Target, ribosomal protein S12 from Giardia: MADTTRENFLKETFKRIHNMDGLVTGHRQVFKYLERKRAKICFLASDCEEKQYADIVECLCKEYKVHLCKKFTRRTLGELTGQVRCLADSDKIIKVVPASACVIHNFVGMSSGDVDSFLTKLDEQ

Starting nanobody, numbered sequentially along the chain: QLQLVESGGGLVQAGGSMRLSCAASRNVKIDIMGWHRQAPGKQRELVAKILLSSTDQADSVKGRFTISRDNTKNTVYLQMNSLKVEDTAVYYCAAFNLKDDKFYWGQGTQVTVSS

Backbone model:
């Protein structure tokens, strides 16, 4: 599978944020960070099958003024959050575990310029 | 440090239009920018917000109010159409900086809608 320049930039940036403990995934963690007002950007998969969960996430984002991005499918969010299985001793991805939602709660280790670049790339398309 | 200065408020007849402006003292590209309003005796409520090209409006103003921005002027706008007496309030510009987690508020501008 060939990655685009935009896709590669996003994957590397998500990895950077995750390594600095700024990213959480999974239903429980996403709900926890939204509920406790710790979320800065929430990602909800465009093809999320759990309607009740999606409705709650949308409601919390509106109430707490959290930016909500719904541009990515479950598969793409799985890739961005690093929920992948690779062939042994290889960087070749053989499986992606889909992700319904994730939250960025801080940008530790990124300059204001880095955050600007990231947000700009998210806003493209 | 961020200073926000609202302008464009005043008196308008119901059914009329008005545009509010919020001038920021620095670049606000990584801030969630918003307009809030507070009517007499009521709590301040979010009216609209914008981050980059993404906008959202409160249900009570959806279809009537539009938030926009001009990054070259560090200015955020609220276009208010089909104004109702119930829209009478002090309107505040706000910014939430995604990097430092700080809220910044303007001093507000009065909008009065007469019947």
């Amino acid at each position: 599978m060939a990655d685009t320049t935009r896709e590669n930039f996003l994957k590397e940036t998500f990895k950077r944020i995750h390594n600095m403990d700024g990213l959480v995934t999974g239903h429980r963690q996403v709900f926890k960070y939204l509920e406790r007002k710790r979320a800065k950007i929430c990602f909800l998969a465009s093809d999320c099958e759990e309607k009740q969960y999606a409705d709650i996430v949308e409601c919390l984002c509106k109430e707490y003024k959290v930016h909500l991005c719904k541009k990515f499918t479950r598969r793409t969010l799985g890739e961005l959050t690093g929920q992948v299985r690779c062939l042994a001793d290889s960087d070749k991805i053989i499986k992606v575990v889909p992700a319904s939602a994730c939250v960025i709660h801080n940008f530790v280790g990124m300059s204001s310029g880095d955050v600007d670049s990231f947000l700009t790339k998210l806003d493209e398309q | 440090q961020l200073q926000l200065v609202e302008s464009g408020g005043g008196l308008v007849q119901a059914g009329g239009s008005m545009r509010l402006s919020c001038a920021a003292s620095r670049n606000v590209k990584i801030d969630i920018m918003g307009w809030h309003r507070q009517a007499p005796g009521k709590q301040r409520e979010l009216v609209a917000k914008i981050l980059l090209s993404s906008t959202d409006q409160a249900d009570s103003v959806k279809g009537r109010f539009t938030i926009s921005r001009d990054n070259t002027k560090n200015t955020v706008y609220l276009q208010m159409n089909s104004l109702k007496v119930e829209d009478t309030a002090v309107y505040y510009c706000a910014a939430f900086n995604l990097k430092d987690d700080k809220f910044y508020w303007g001093q507000g501008t009065q909008v009065t809608v007469s019947s």

None of these binders was made or assayed, so every structure and binding effect below is a prediction.

## L51V

L51, in the binder's CDR2, rested against target H67 and was replaced with the shorter valine. The mutant scored below the starting sequence and had no reliably modelled binding mode. Valine branches closer to the backbone and may have been unable to reach the histidine ring as leucine did, so L51 was kept.

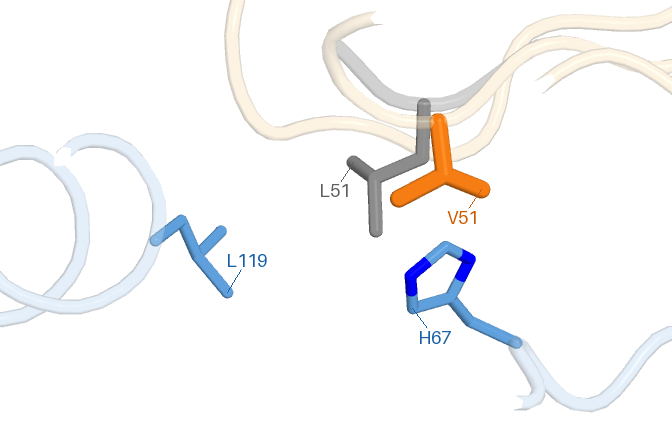
L51V overlaid on the parent's pose near target H67 and L119, with the old side chain in gray, the new one in orange and target residues in blue. These views use one predicted model apiece and draw its polar contacts as dashes; the description keeps to bonds found in a majority of the models.

## S54V

S54 in CDR2, which only grazed target H67 and D123, was changed to valine. The replacement was computed to be unfavorable, and the binder's placement became uncertain. A branched, nonpolar group may have suited this partly charged edge less well than a small serine.

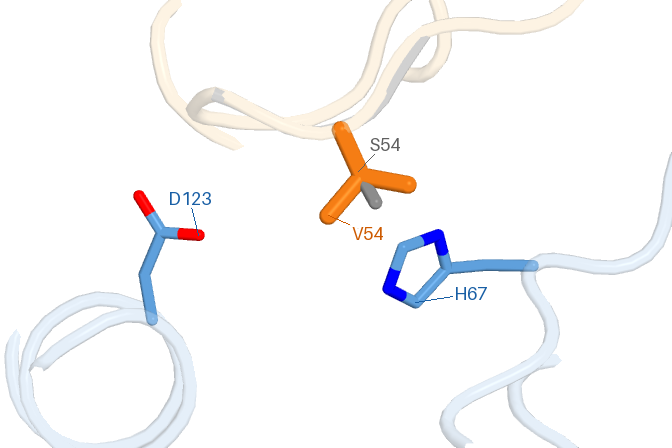
S54V superimposed on the parent's pose, with target H67 and D123.

## L98F

In CDR3, L98 lay against target K40 and also hydrogen-bonded to it through the backbone. With phenylalanine here, the mutant scored below the parent sequence. No dependable complex emerged, but a rigid ring could plausibly have crowded the site and pulled the backbone away from its hydrogen bond.

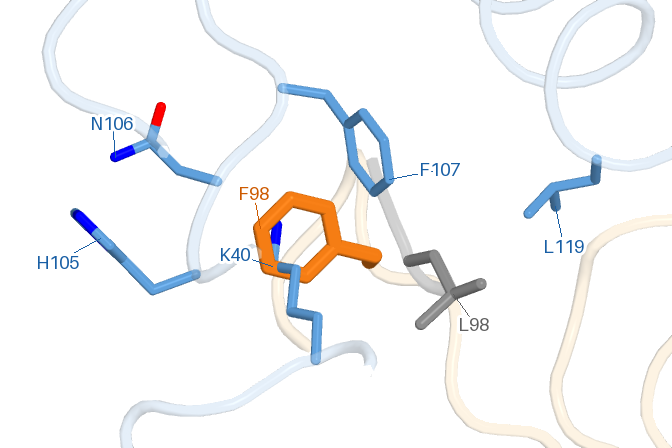
L98F laid onto the parent's pose among target K40, H105, N106, F107 and L119.

## S53Y

Tyrosine replaced S53, a CDR2 residue that hydrogen-bonded to target D123 through both its backbone and its side chain. This was computed to be unfavorable and left the binding mode unresolved. Tyrosine retains a hydroxyl but holds it much farther out, probably too far to share a carboxylate with the backbone.

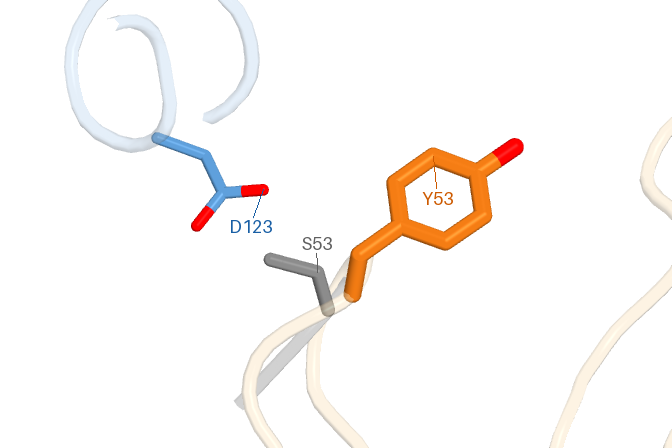
S53Y beside target D123.

## K29N

K29 in CDR1, which lay against target D116 and formed a salt bridge with it, became asparagine. The mutant scored above the parent sequence, and K29N was carried forward. N29 stayed in contact with D116, with a hydrogen bond in place of the salt bridge. A short amide has less flexibility to lose on binding than lysine, which may have outweighed the loss of the charge pair.

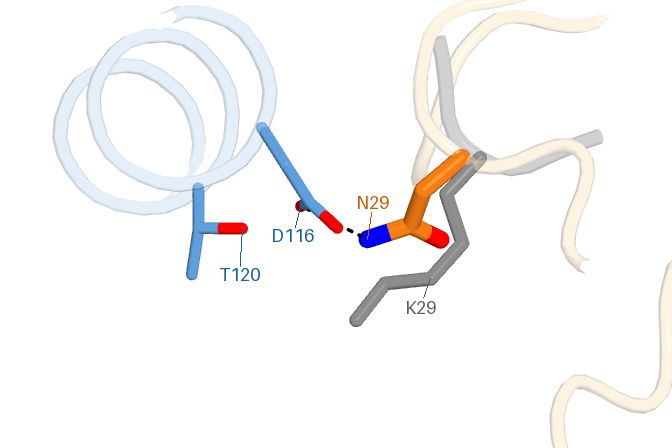
K29N with target D116 and T120.

## I30L

I30 in CDR1 nestled among S112, V115, D116 and L119 on a target helix. Exchanging it for its isomer leucine was computed to be strongly unfavorable, and the mutant could not be placed with confidence. Since size and hydrophobicity hardly changed, the helix surface likely required the particular shape of isoleucine.

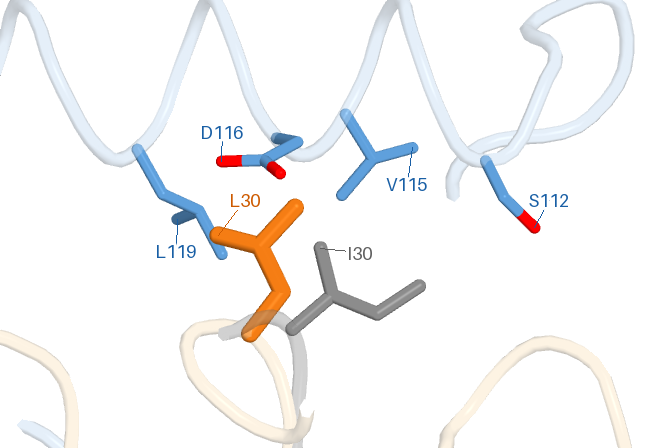
I30L overlaid on the parent's pose, with target S112, V115, D116 and L119.

## F96Y

F96 in CDR3 had no consistent contact with the target, and replacing it with tyrosine added a hydroxyl to the ring. The change was computed to be favorable and joined K29N in the parent sequence. Y96 just brushed target K40. A polar tip may have been better suited to the neighborhood of that lysine, although so light a contact did not fully explain the gain.

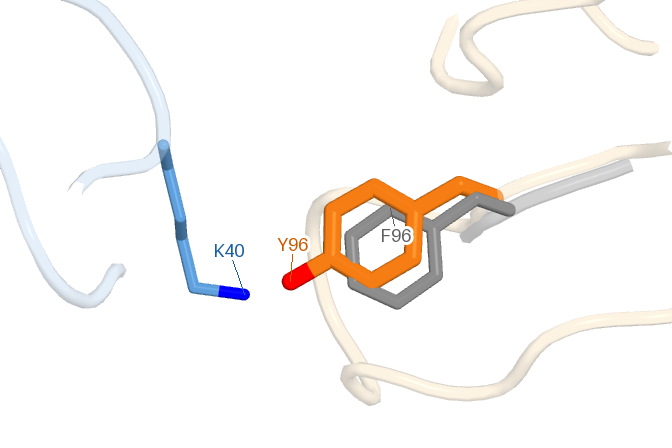
F96Y near target K40.

## N27Q

N27 in CDR1, in marginal contact with target D116, was lengthened to glutamine. The mutant scored far below the parent sequence and gave no trustworthy pose. The old contact seemed too slight to account for this, so asparagine may instead have helped shape the loop carrying binder N29 and I30.

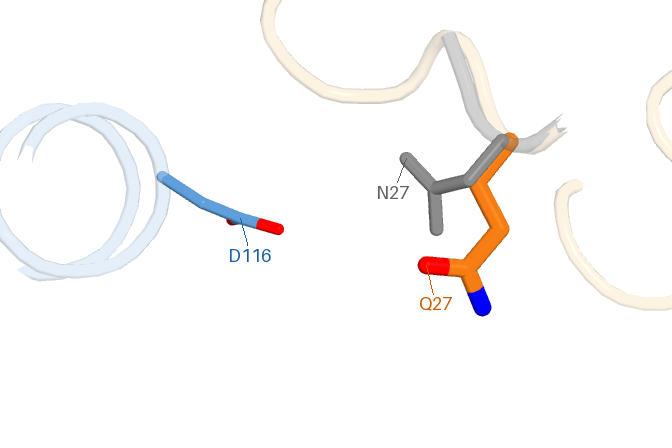
N27Q superimposed on the parent's pose near target D116.

## T55I

Isoleucine took the place of T55, a CDR2 residue with no lasting target contact. The replacement was computed to be very unfavorable. I55 did not engage the target either, but its neighbors lost their hold on target K62: a salt bridge from binder D56 and a backbone hydrogen bond from binder Q57 both disappeared. The effect was probably indirect, with threonine helping to position that stretch of the loop.

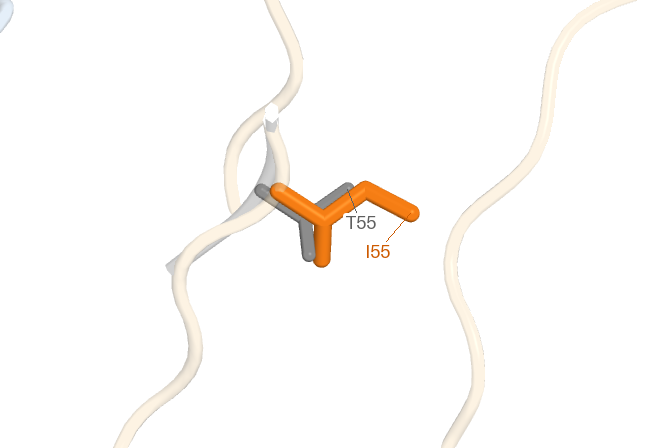
T55I, with no target residue close enough to be drawn.

## S54N

S54, still only skimming target H67 and D123 from CDR2, was replaced with asparagine. This mutant scored below the parent sequence, even though N54 settled against H67 and hydrogen-bonded to D123. The added contacts did not explain the result. Taken with S54V, it suggested that a larger side chain, polar or not, carried a cost in this part of the loop.

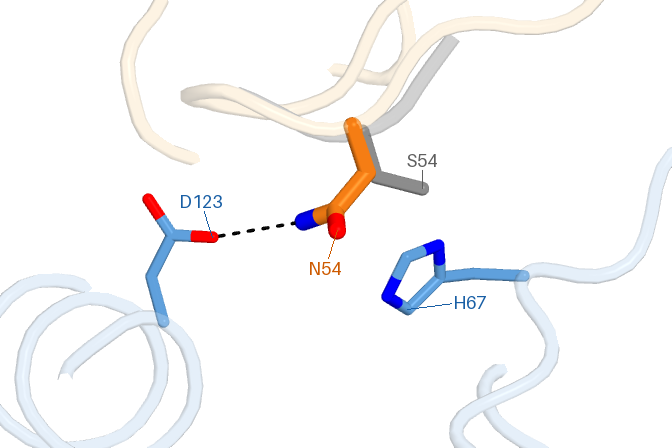
S54N with target H67 and D123.

## I30G

Glycine at CDR1 position 30 removed the side chain that had sat against target S112, V115, D116 and L119. The result scored far below the parent sequence, with no well-defined binding mode. The likely causes were the loss of hydrophobic packing on the helix and a more flexible loop.

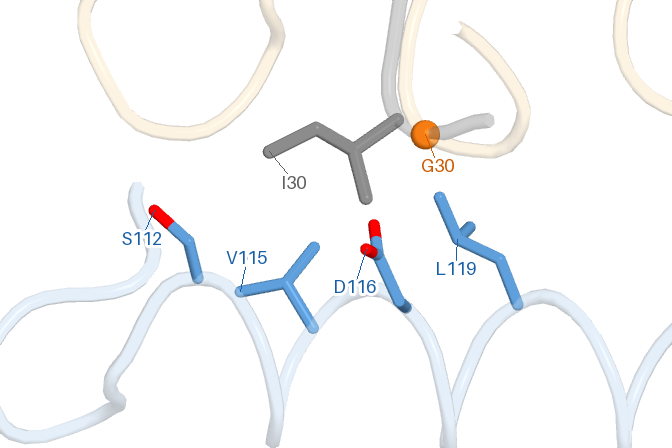
I30G with target S112, V115, D116 and L119.

## F103Y

F103 in CDR3, which made no persistent contact with the target, became tyrosine. The mutant scored above the parent sequence, which then became K29N/F96Y/F103Y. Y103 also lacked a steady target contact, but binder K99 now leaned on target S111. The added hydroxyl may have adjusted how CDR3 sat, since no direct interaction accounted for the improvement.

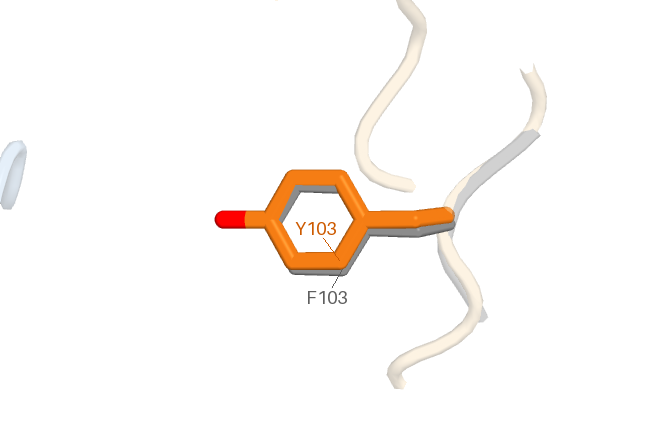
F103Y, with no target residue near enough to be shown.

## I32D

I32 in CDR1 lightly touched target K65 and H67 and was changed to aspartate. The replacement was computed to be unfavorable. D32 only grazed K65 and formed no salt bridge with it. Binder N29 gained a hydrogen bond to target T120, while binder K49 lost its bond to the backbone of target V66. Isoleucine may have supported the local arrangement that held K49 in place.

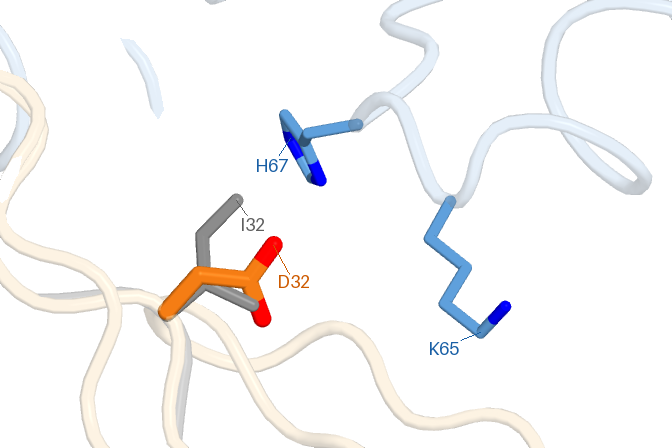
I32D near target K65 and H67.

## K99D

K99 in CDR3 donated a hydrogen bond to the backbone of target M110 and lay along target S111. With its charge reversed to aspartate, the mutant scored far below the parent sequence, and its position on the target was uncertain. Aspartate is shorter and cannot normally donate to a backbone carbonyl, so it probably could not take over lysine's role.

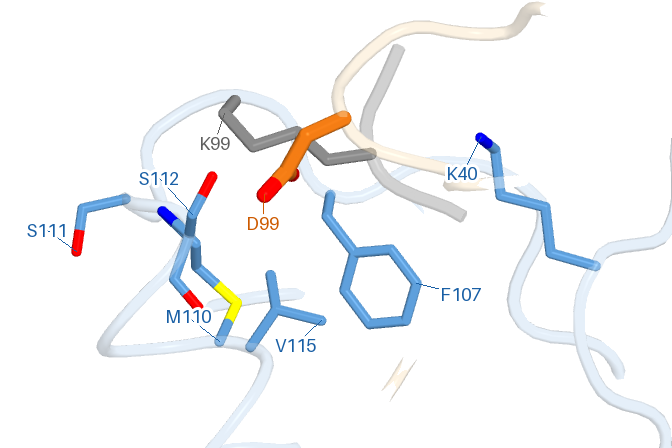
K99D laid onto the parent's pose, with target K40, F107, M110, S111, S112 and V115.

## I32L

Leucine was placed at CDR1 position 32, where isoleucine made glancing contact with target K65 and H67. This was computed to be strongly unfavorable. L32 had no stable target contact, and two hydrogen bonds were lost, from binder K49 to the target V66 backbone and from the binder Q57 backbone to target K62. Both replacements at this position cost the K49 bond, suggesting that isoleucine's shape supported CDR2 in a way that hydrophobicity alone could not.

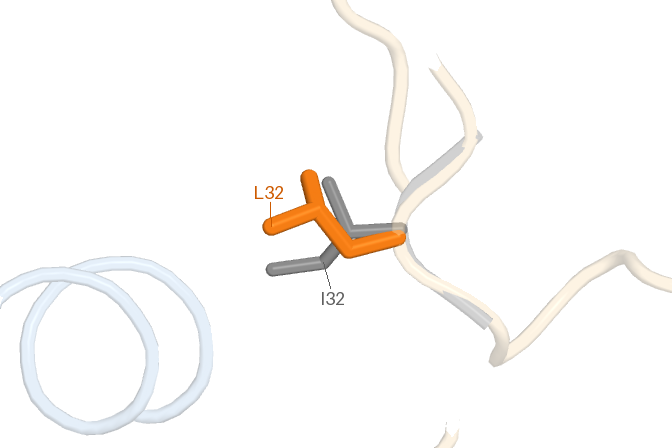
I32L with the parent binder laid onto the mutant's pose and no target residue close enough to be drawn.

## I30G with Y103 present

I30, still seated against target S112, V115, D116 and L119, was again replaced with glycine, now in the parent sequence carrying F103Y. The mutant scored far below that parent. G30 made only faint contact with D116 and L119. Binder N29 lost both its packing and its hydrogen bond with target D116, and binder K49 lost its bond to target V66.

In CDR3, L98 and K99 picked up contacts with target L119 and V115, respectively, but these did not compensate. The rearrangement suggested that I30 both covered the helix and kept the surrounding interface aligned.

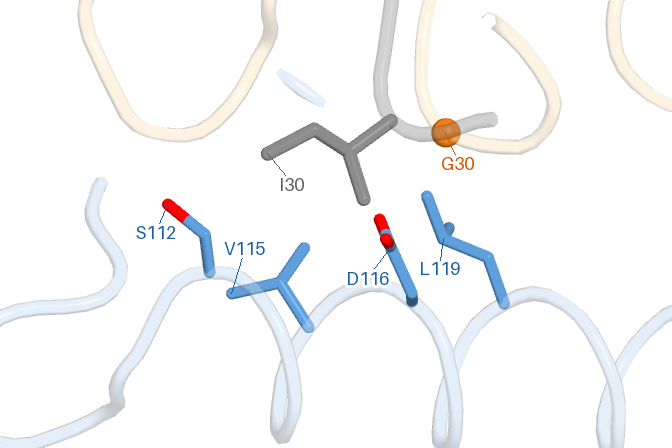
I30G in the Y103 background, with target S112, V115, D116 and L119.

## L51Y

L51, the CDR2 residue resting on target H67, was enlarged to tyrosine. The replacement was computed to be highly unfavorable, and no reliable pose was found. With valine also scoring below leucine, this position appeared to need a closely matched size, and the aromatic ring was probably too bulky.

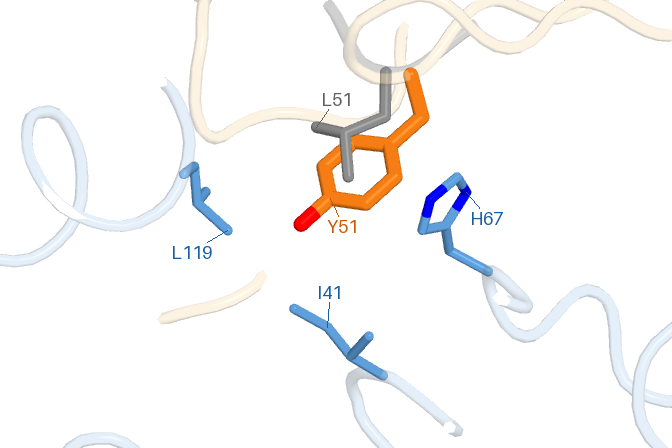
L51Y among target I41, H67 and L119.

## K49Y

Tyrosine replaced K49, which reached from CDR2 to hydrogen-bond with the backbone of target V66. The mutant scored far below the parent sequence and lacked a convincing bound arrangement. A rigid ring probably could not bring a donor to that carbonyl as the slender, flexible lysine did.

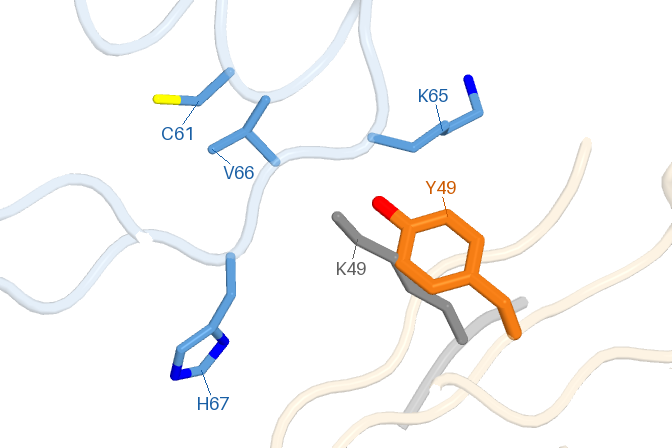
K49Y with target C61, K65, V66 and H67.

## The final sequence and what the predictions favored

The best design was K29N/F96Y/F103Y, which scored far above the starting nanobody and had a confidently predicted interface.

Final sequence: QLQLVESGGGLVQAGGSMRLSCAASRNVNIDIMGWHRQAPGKQRELVAKILLSSTDQADSVKGRFTISRDNTKNTVYLQMNSLKVEDTAVYYCAAYNLKDDKYYWGQGTQVTVSS

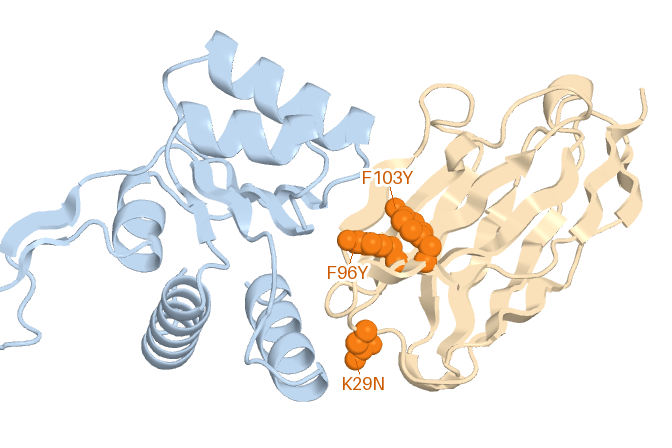
The whole final complex, with the target in pale blue, the binder in pale orange and the side chains of K29N/F96Y/F103Y as orange spheres.

Along the target helix from S112 to D123, the predictions favored closely fitting hydrophobic residues flanked by short polar ones. Binder I30 was central, and neither leucine nor glycine could stand in for it. Asparagine at binder position 29 was preferred to lysine opposite target D116. Binder L52, which was never varied, covered target L119 and D123, and the small binder S53 hydrogen-bonded to D123.

Around target K62 to H67, the favored binder had a medium-sized leucine at position 51 against H67 and a lysine at 49 reaching the V66 backbone. Framework L46 lay against target K65. Binder D56 and Q57 held target K62, although the binder's own K62 placed a like charge nearby. In CDR3, the predictions favored leucine over an aromatic ring at 98, which engaged target K40 alongside a salt bridge from binder D101. They also favored the long donor K99 at target M110 and S111, and tyrosine over phenylalanine at binder positions 96 and 103, despite little or no direct contact from either.

The predictions argued against aromatic bulk at binder positions 49, 51, 53 and 98, a shorter side chain at 51, larger ones at 54 and an acid at 99. They also favored keeping binder N27, T55 and I32, which hardly touched the target but where even modest replacements carried large predicted penalties.